This page follows an antibody Fv, a paired VH and VL, designed against a DUF995 domain-containing protein from Paracoccaceae. The sequence shown may be only one domain of that protein. Binder residues carry the prefix H: (heavy chain) or L: (light chain); residues without a prefix belong to the target. Numbering ran sequentially along each chain, so it does not match the usual antibody schemes.

Target sequence: MRYFCAVLAMMAGPAFSDEWAALDGLEVAAALTDRTVDYEGAWQRFNASGTTLYNAGVDSWGTWAVRGSKYCSQWPPNSAWACFDVDLKVDGSAVRFRGQGADVTVGVYRSTQ

Starting design, VH and VL: VH: EVKLEESGGGLVQPGGSMKLSCVASGFTSGVYNINWVRQSPEKGLEWVAEILDIPHARVTYYAESVKGRFTISSDKSKRSVYLQMNNLRAEDTGIYFCSLIVPHDQYWGQGTLVTVSS VL: QAVVTQESALTTSPGETVTLTCRSSTGAITDSSYVNWVQEKPDHLFTGLIGGTSNRNPGVPARFSGSLIGDKAALTITGAQTDDEAIYFCALYYSVPQVFGGGTKLTVL

In silico complex, binder last:
């Protein structure tokens, strides 16, 4: 069973459930901290400690932070930070990471029991 | 089992171009990097370029000695990484290896020889 | 840029313990330097041994161990064997570029 927190403050109609709101830095932190999202064939958890776990069949540990309005991550052995704009789906069900160009990754919030 | 196989090396004149390929298989990971490293008697092991596959991006890096002349790229559907080398110089001569780092584990191919000579 | 320094050559005997070291010109080597150790055998056969200071790669014999000693990284071979005769490189990660040492030629007599 999956529950959605569908309200983001606006009176959005259900006919446009694919609308996205760009997040500022505090909103990015709130949207990601202690949450798990599912991707196609993978998932990721964003711990309050600043660690992040990405699993695509095998665990990969990295670190994450919010810098300005962006989500940033760092993945050993490489210590360079990669940063992305983050959008929240208006119905609250998903986040979207925007890379360079048209690169977009959607993470659906994992439901909890 | 992880396997890496380089190809595409050979003899080329200064100023010429060459494209190397690396086929990488037998691993499962969402975060990994593939590097080109070259070996020569004069300089030993020298890192050349890296392609880093992370969530939401694929990021590339180059040694200053090759920046602007070499391009690393990948084709994920073919599990292949490429090194396009343009405007080759005598000092680019060496054995070129691809290596895979899956955070703690490093794997190496057998190398492909590139000789830049008139 | 950083210079990574290793002993140029070491000699040991079968059954002995030998330690190879790796030093950075930029300061102490730490876990964040992400030290790797790589073995080269004839002809240009490279095998990853240790990653991230002390993590043994799959299939690498237990006689190989990695550590930090003072400001240096170290590769220790406990009970050297004749087929351990090889060249050993350390590599450090400095943000972006991987930097290799010059290699240590280990002779086992």
């Amino acid at each position: 069973m999956r529950y959605f927190c569908a309200v983001l403050a606006m009176m959005a109609g259900p006919a446009f459930s694919d609308e996205w709101a760009a997040l500022d830095g505090l909103e990015v932190a709130a949207a990601l901290t202690d949450r798990t999202v599912d991707y196609e064939g993978a998932w990721q958890r964003f711990n309050a400690s600043g660690t992040t776990l990405y699993n695509a069949g095998v665990d990969s540990w990295g670190t994450w932070a919010v810098r300005g309005s962006k989500y940033c991550s760092q993945w050993p052995p490489n210590s360079a930070w990669a940063c992305f704009d983050v959008d929240l789906k208006v119905d609250g069900s998903a986040v979207r990471f925007r890379g360079q160009g048209a690169d977009v990754t959607v993470g659906v919030y994992r439901s909890t029991q | 089992e992880v396997k890496l196989e380089e190809s595409g090396g050979g003899l080329v004149q200064p100023g010429g171009s060459m494209k190397l390929s690396c086929v990488a298989s037998g691993f499962t990971s969402g975060v990994y990097n593939i590097n080109w490293v070259r070996q020569s008697p004069e300089k030993g092991l020298e890192w050349v370029a890296e392609i880093l596959d992370i969530p939401h991006a694929r990021v590339t890096y180059y040694a200053e000695s090759v920046k602007g002349r070499f391009t690393i790229s990948s084709d994920k559907s073919k599990r292949s990484v490429y090194l396009q080398m343009n405007n080759l110089r005598a000092e680019d001569t060496g054995i070129y290896f691809c290596s895979l780092i899956v955070p703690h584990d490093q794997y190496w191919g057998q190398g492909t020889l590139v000789t830049v000579s008139s | 840029q950083a210079v990574v320094t290793q002993e140029s050559a070491l000699t040991t005997s079968p059954g002995e313990t030998v330690t190879l070291t790796c030093r950075s010109s930029t300061g102490a080597i730490t876990d964040s330097s992400y030290v790797n150790w790589v073995q080269e055998k004839p002809d240009h056969l490279f095998t990853g041994l240790i990653g991230g200071t002390s993590n043994r790669n799959p299939g690498v014999p237990a006689r190989f161990s990695g550590s930090l000693i003072g400001d240096k990284a170290a590769l220790t071979i406990t009970g050297a064997q004749t087929d351990d005769e090889a060249i050993y490189f350390c590599a450090l990660y400095y943000s972006v570029p991987q930097v290799f040492g010059g290699g240590t030629k280990l002779t086992v007599l």

All structures here were computer models, and the effects on binding were predicted from those modelled interfaces, not measured.

The starting design sat across a surface built from strands and loops. On the strand side, H:H56 in CDR-H2 lay against Y39, F84, F97 and T105, with a hydrogen bond to T105. Next to it, H:I54 and H:P55 covered W75, and H:P55 also met Y54. H:L52 touched N78, and H:E50 hydrogen-bonded to it. CDR-H1 contributed H:T28 against G57 and V58, and H:V31 against S60 and W75. The proline pair P76 and P77 faced H:I101, L:Y34 and L:Y93, the last of which also reached N78. At the edge, H:Y61 rested on N78 and A80.

Each step tried one edit on the parent sequence, meaning the best design up to that point.

## Step 1: H:P103Q

This edit put a polar glutamine in place of a proline in CDR-H3. Consequence of H:P103Q: predicted binding was preserved, at about the parent's level. The old proline had only grazed P76 and P77. The glutamine side chain instead hydrogen-bonded to the backbone of D59, while L:Y93 lost its contact with N78. The gain and the loss may have offset each other. The parent sequence was unchanged.

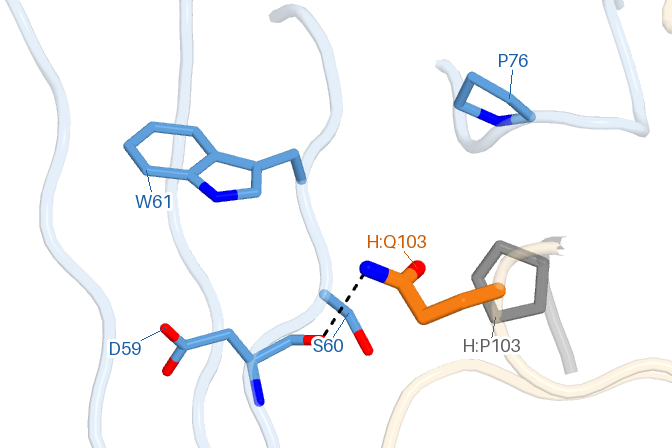
H:P103Q near target residues D59, S60, W61 and P76, with the old side chain in gray, the new one in orange and the target's residues in blue. Each close-up shows one of several predicted models, with close polar atoms joined by dashes; some don't hold up in repeat predictions, and the text doesn't count them.

## Step 2: H:G30K

Here a glycine in CDR-H1 became a lysine, long and positively charged. The H:G30K variant was predicted to bind far more weakly than the parent sequence. The glycine had lain lightly beside Y54, A56 and S60; the lysine pressed on A56. Around it, H:T28 lost G57 and V58, and H:Y61 lost N78, although H:V31 gained Y54 and H:H56 gained a hydrogen bond to Q44. A likely reason is that a charged chain gained little from small, nonpolar A56. The parent sequence stayed in place.

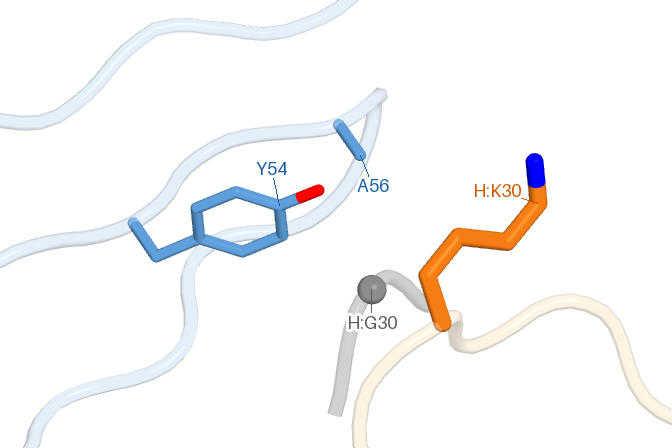
H:G30K beside target residues Y54 and A56.

## Step 3: H:I54L

This edit exchanged two hydrophobic side chains of equal size but different branching, in the middle of CDR-H2. Following H:I54L, the binder was predicted to bind the target less tightly. Leucine kept the contact with W75, and H:V31 picked up Y54, but the hydrogen bond from H:H56 to T105 disappeared. That loss may have contributed, since the W75 contact itself survived. The parent sequence was kept.

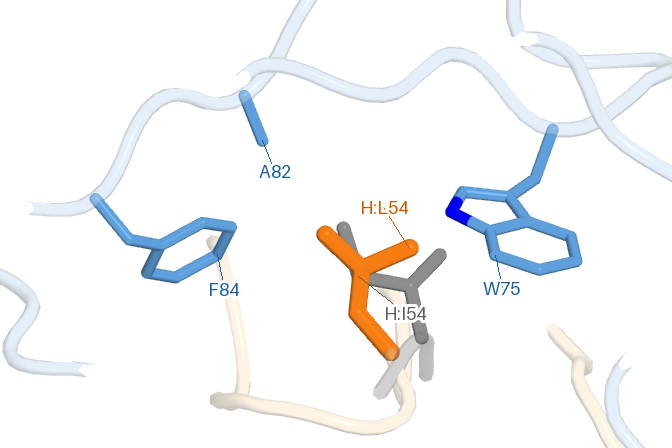
H:I54L with target residues W75, A82 and F84.

## Step 4: L:S95G

The serine at L:95, in CDR-L3, was cut back to glycine. Consequence of L:S95G: predicted binding was preserved, roughly equal to the parent's. Serine had made only marginal contact with S79 and A80, and glycine was just as marginal against N78 and S79. With so little touching before or after, a small effect was unsurprising. The parent sequence did not change.

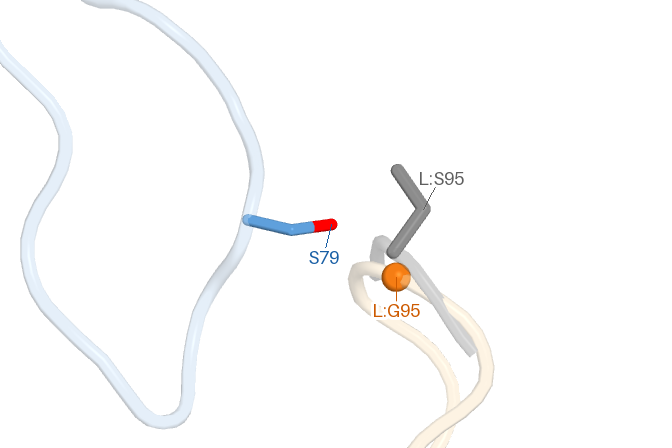
L:S95G near target residue S79.

## Step 5: H:H56F

This edit replaced a polar aromatic ring with a nonpolar one at the centre of CDR-H2. The H:H56F variant was predicted to bind more strongly than the parent sequence. Histidine had touched Y39, F84, F97 and T105 and hydrogen-bonded to T105. Phenylalanine gave up that bond, kept all four neighbours and added Y71. The backbone of L:S95 also gained a hydrogen bond to S79, while H:T28 lost G57 and V58. The probable reason is that a nonpolar ring suited this largely aromatic patch better than a polar one. H:H56F was carried into the parent sequence.

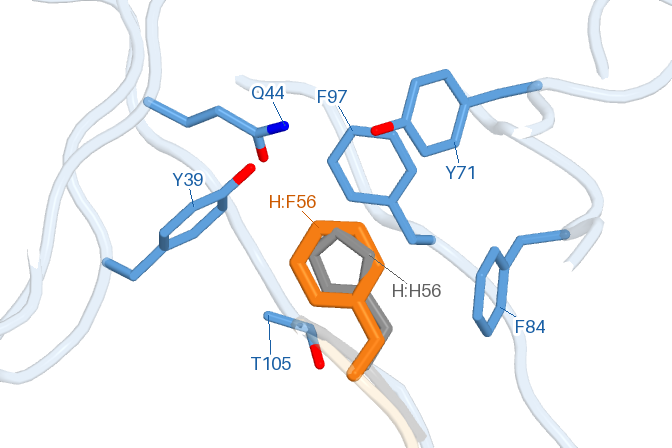
H:H56F among target residues Y39, Q44, Y71, F84, F97 and T105.

## Step 6: H:I54T

The same CDR-H2 isoleucine was tried as threonine, which is smaller and carries a hydroxyl. Following H:I54T, the binder was predicted to bind the target far less tightly. Threonine still touched W75, and H:V31 gained Y54, so the list of contacts alone did not reveal the damage. One inference is that a smaller, more polar side chain covered the W75 ring less favourably. The parent sequence, now with H:F56, stayed as it was.

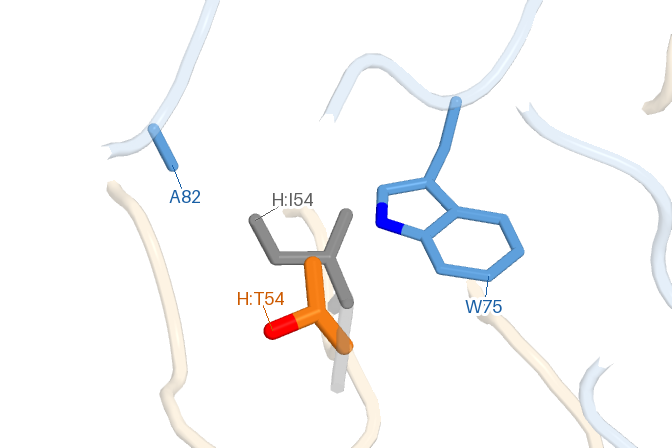
H:I54T facing target residues W75 and A82.

## Step 7: H:P103Q

The edit from step 1 was tried again, this time alongside H:F56. Consequence of H:P103Q: predicted binding was strengthened. Proline had again only brushed P76 and P77. Glutamine now lay against S60, and H:V31 gained contact with Y54. A polar side chain beside a polar serine is a reasonable match, but the same edit had made no clear difference before H:H56F, so its value appeared to depend on context. H:P103Q joined the parent sequence.

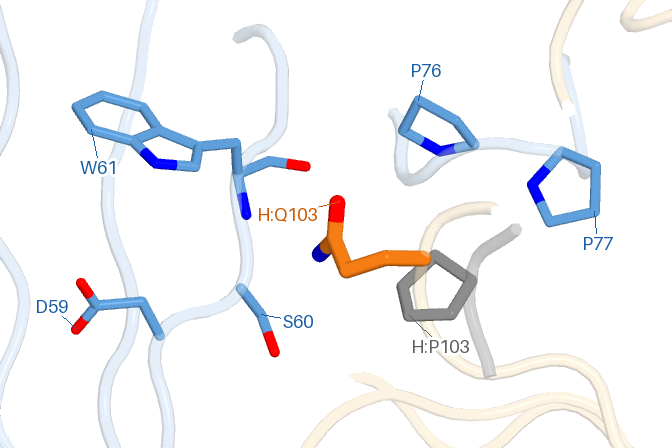
H:P103Q, in the presence of H:F56, near target residues D59, S60, W61, P76 and P77.

## Step 8: H:G30K

Lysine at H:30 was also retested in the updated parent. The H:G30K variant was predicted to bind more weakly than the parent sequence, though the drop was less severe than in step 2. Glycine had been close to Y54 and A56 without much contact; lysine again settled on A56, and no other contacts shifted. As before, the charge appeared to find no useful partner. The parent sequence kept its glycine.

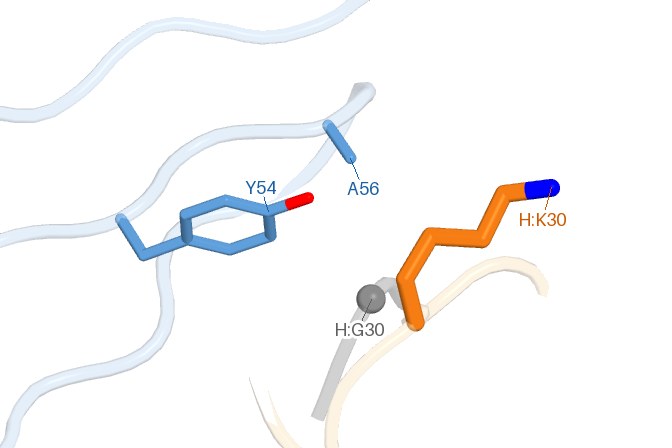
H:G30K, in the updated parent, beside target residues Y54 and A56.

## Step 9: H:F56N

This edit put a small polar asparagine where the phenylalanine had been. Following H:F56N, the binder was predicted to bind the target far less tightly. Asparagine held on to F84 and F97, and its backbone hydrogen-bonded to T105, but Y39 and Y71 were lost. Elsewhere H:T28 regained G57 and V58, and H:V31 gained a backbone hydrogen bond to S60 as H:S29 lost its own bond there. These gains did not make up for the ring, probably because the aromatic patch was left less well filled. H:F56 remained in the parent sequence.

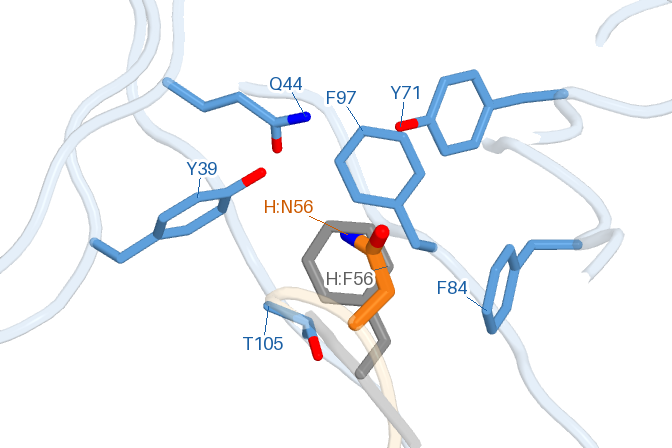
H:F56N among target residues Y39, Q44, Y71, F84, F97 and T105.

## Step 10: L:Y93D

A large aromatic residue in CDR-L3 became a short, negatively charged one. Consequence of L:Y93D: predicted binding was far weaker. Tyrosine had lain against P77. The model with aspartate could not be placed with confidence, so its contacts could not be read reliably. Losing the ring and adding a charge beside a proline is a plausible cause, but no more than that. The parent sequence was retained.

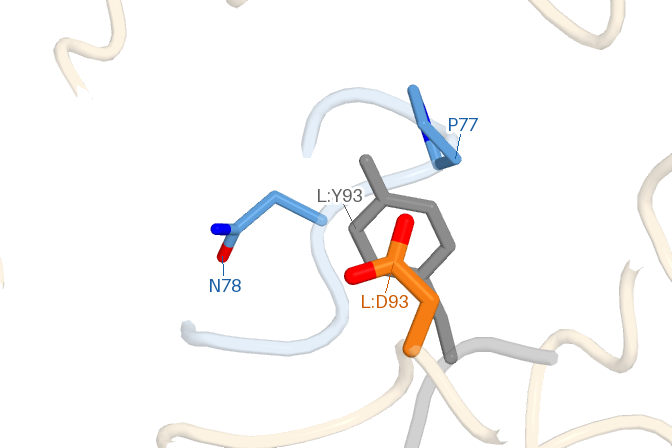
L:Y93D near target residues P77 and N78.

## Step 11: L:Y34I

In CDR-L1, tyrosine gave way to isoleucine, which is hydrophobic but smaller and not aromatic. The L:Y34I variant was predicted to bind far more weakly than the parent sequence. Tyrosine had spanned both P76 and P77; isoleucine reached only P77. The smaller side chain seems to have left part of the proline pair uncovered. L:Y34 stayed in the parent sequence.

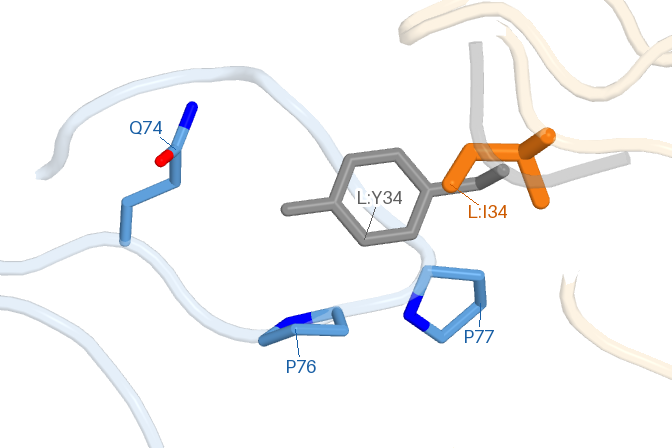
L:Y34I with target residues Q74, P76 and P77.

## Step 12: H:V31A

This edit trimmed a CDR-H1 valine to alanine. Following H:V31A, the binder was predicted to bind the target far less tightly. Valine had touched Y54, S60 and W75. Alanine kept W75 and made a backbone hydrogen bond to S60, but lost Y54. H:Q103 gained a hydrogen bond to the backbone of W61, and H:S29 lost its bond to S60. The likeliest reason is the reduced hydrophobic bulk, which the new hydrogen bonds did not offset. The parent sequence kept its valine.

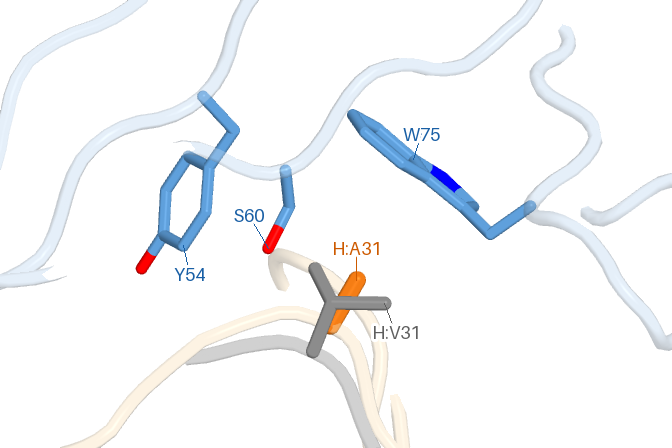
H:V31A near target residues Y54, S60 and W75.

## Step 13: L:S95N

L:95 was revisited with asparagine, larger than serine and still polar. Consequence of L:S95N: predicted binding was preserved, close to the parent's level. The backbone hydrogen bond from L:S95 to S79 was lost, and asparagine made no lasting contact with the target. That the prediction hardly moved suggests this bond added little. The parent sequence was unchanged.

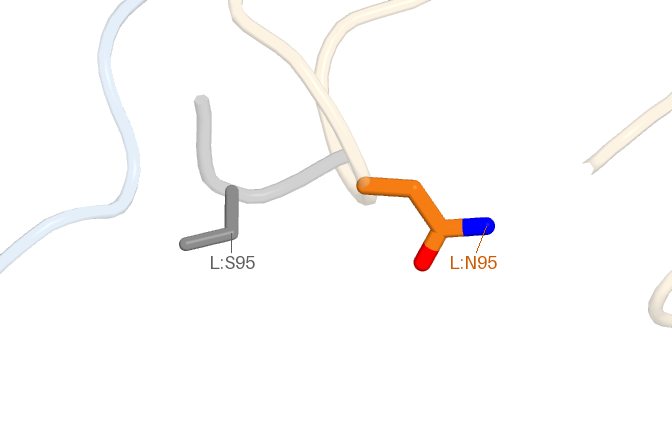
L:S95N, with the old binder laid onto the new pose and no target residue close enough to be drawn.

## Step 14: H:F56W

Here the phenylalanine was enlarged to tryptophan, another aromatic. The H:F56W variant was predicted to bind far more weakly than the parent sequence. Phenylalanine had been surrounded by Y39, Y71, F84, F97 and T105. For tryptophan the modelled placement was too uncertain to yield dependable contacts. The double ring may simply have been too large for the space. H:F56 was kept.

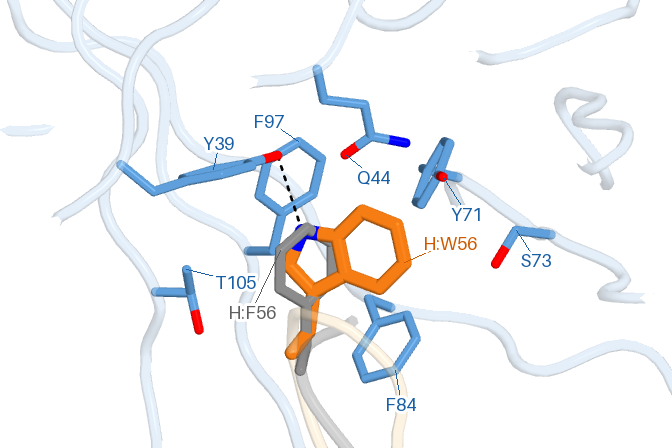
H:F56W among target residues Y39, Q44, Y71, S73, F84, F97 and T105.

## Step 15: L:Y93I

L:93 was tried as isoleucine, hydrophobic and uncharged. Following L:Y93I, the binder was predicted to bind the target less tightly. Isoleucine kept the contact with P77, and neighbouring L:Y94 moved onto P77, N78 and S79. Even so, the prediction fell, which suggests that the larger aromatic ring of tyrosine was the better partner for P77. The parent sequence kept L:Y93.

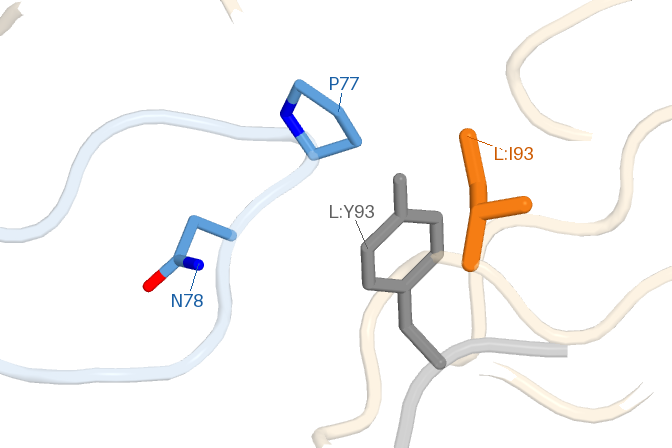
L:Y93I near target residues P77 and N78.

## Step 16: H:L52Q

This edit exchanged a hydrophobic leucine in CDR-H2 for a polar glutamine of similar size. Consequence of H:L52Q: predicted binding was strengthened. Leucine had rested on N78. Glutamine still did, and its side chain also hydrogen-bonded to the backbone of W75. H:Y61 gained A80, while H:S29 lost its bond to S60 and H:V31 lost Y54. Polar glutamine probably suited polar N78 and the exposed backbone better than leucine had. H:L52Q entered the parent sequence.

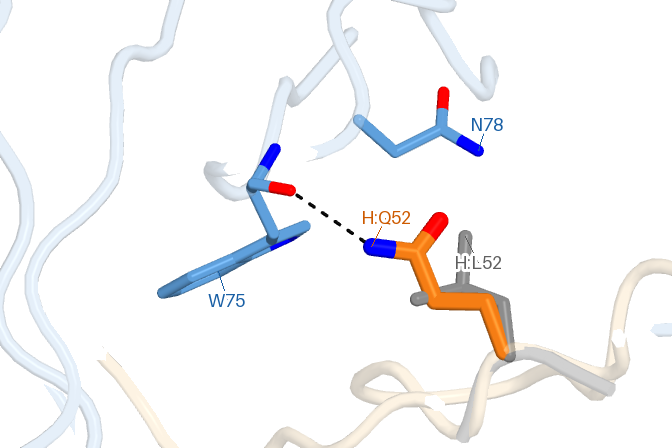
H:L52Q with target residues W75 and N78.

## Step 17: H:P55L

The CDR-H2 proline was replaced by leucine, a larger and more flexible hydrophobic residue. The H:P55L variant was predicted to bind far more weakly than the parent sequence. Both residues touched Y54 and W75, and no other contact changed, so the contacts do not explain the fall. The parent sequence kept its proline.

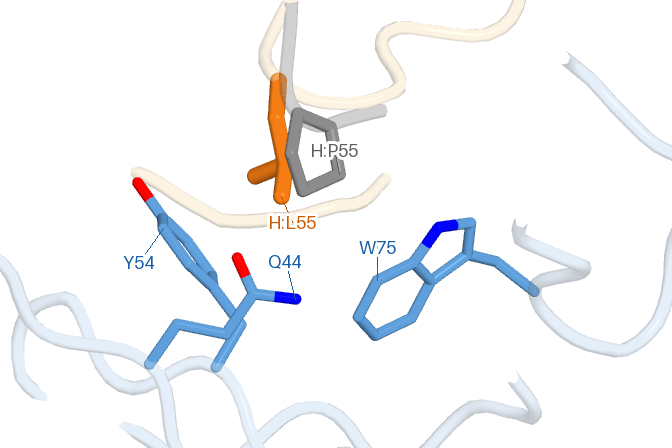
H:P55L near target residues Q44, Y54 and W75.

## Where the design ended up

The best design was the parent after step 16. It carried H:H56F, H:P103Q and H:L52Q, and was predicted to bind far more strongly than the starting design.

Final design, VH and VL: VH: EVKLEESGGGLVQPGGSMKLSCVASGFTSGVYNINWVRQSPEKGLEWVAEIQDIPFARVTYYAESVKGRFTISSDKSKRSVYLQMNNLRAEDTGIYFCSLIVQHDQYWGQGTLVTVSS VL: QAVVTQESALTTSPGETVTLTCRSSTGAITDSSYVNWVQEKPDHLFTGLIGGTSNRNPGVPARFSGSLIGDKAALTITGAQTDDEAIYFCALYYSVPQVFGGGTKLTVL

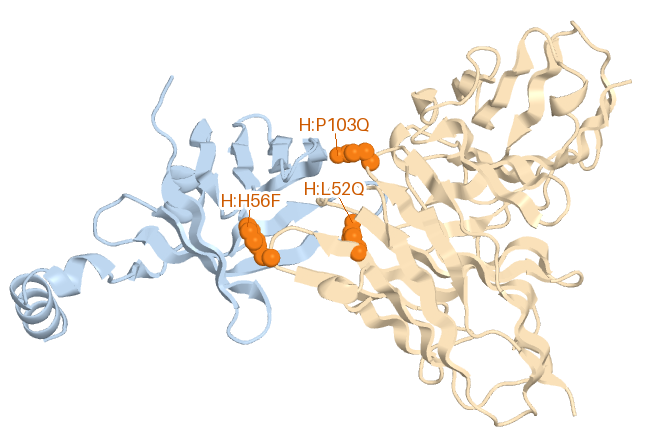
The whole final complex, with the target in pale blue, the binder in pale orange and the side chains that differ from the start as orange spheres.

## What this target wants from a binder

The predictions favoured a CDR-H2 that carried most of the interface. At H:56, facing Y39, Y71, F84, F97 and T105, they favoured a nonpolar aromatic ring the size of phenylalanine: histidine was weaker, and asparagine and tryptophan were far weaker. At H:54, against W75, isoleucine outranked leucine and, by more, threonine. Proline was favoured over leucine at H:55, for reasons the contacts did not show. At H:52, glutamine could serve both N78 and the backbone of W75.

Around that core, H:31 called for valine's bulk rather than alanine. The prolines P76 and P77 favoured tyrosine at L:34 and L:93; isoleucine lost ground at both, and aspartate did badly at L:93. Lysine at H:30 was best avoided, having fallen short in two parents.

Two positions called for caution. Glutamine at H:103 helped only once H:F56 was present, and it had no clear contact in the final model, so its benefit remains partly unexplained. L:95 tolerated glycine and asparagine about as well as serine, which makes it a poor place to look for large gains.

Contact counts alone were a weak guide. H:T28 lost its contacts when the prediction improved at step 5 and regained them when it collapsed at step 9. Here, the predictions favoured matching size and polarity at the central positions over collecting extra contacts at the edge.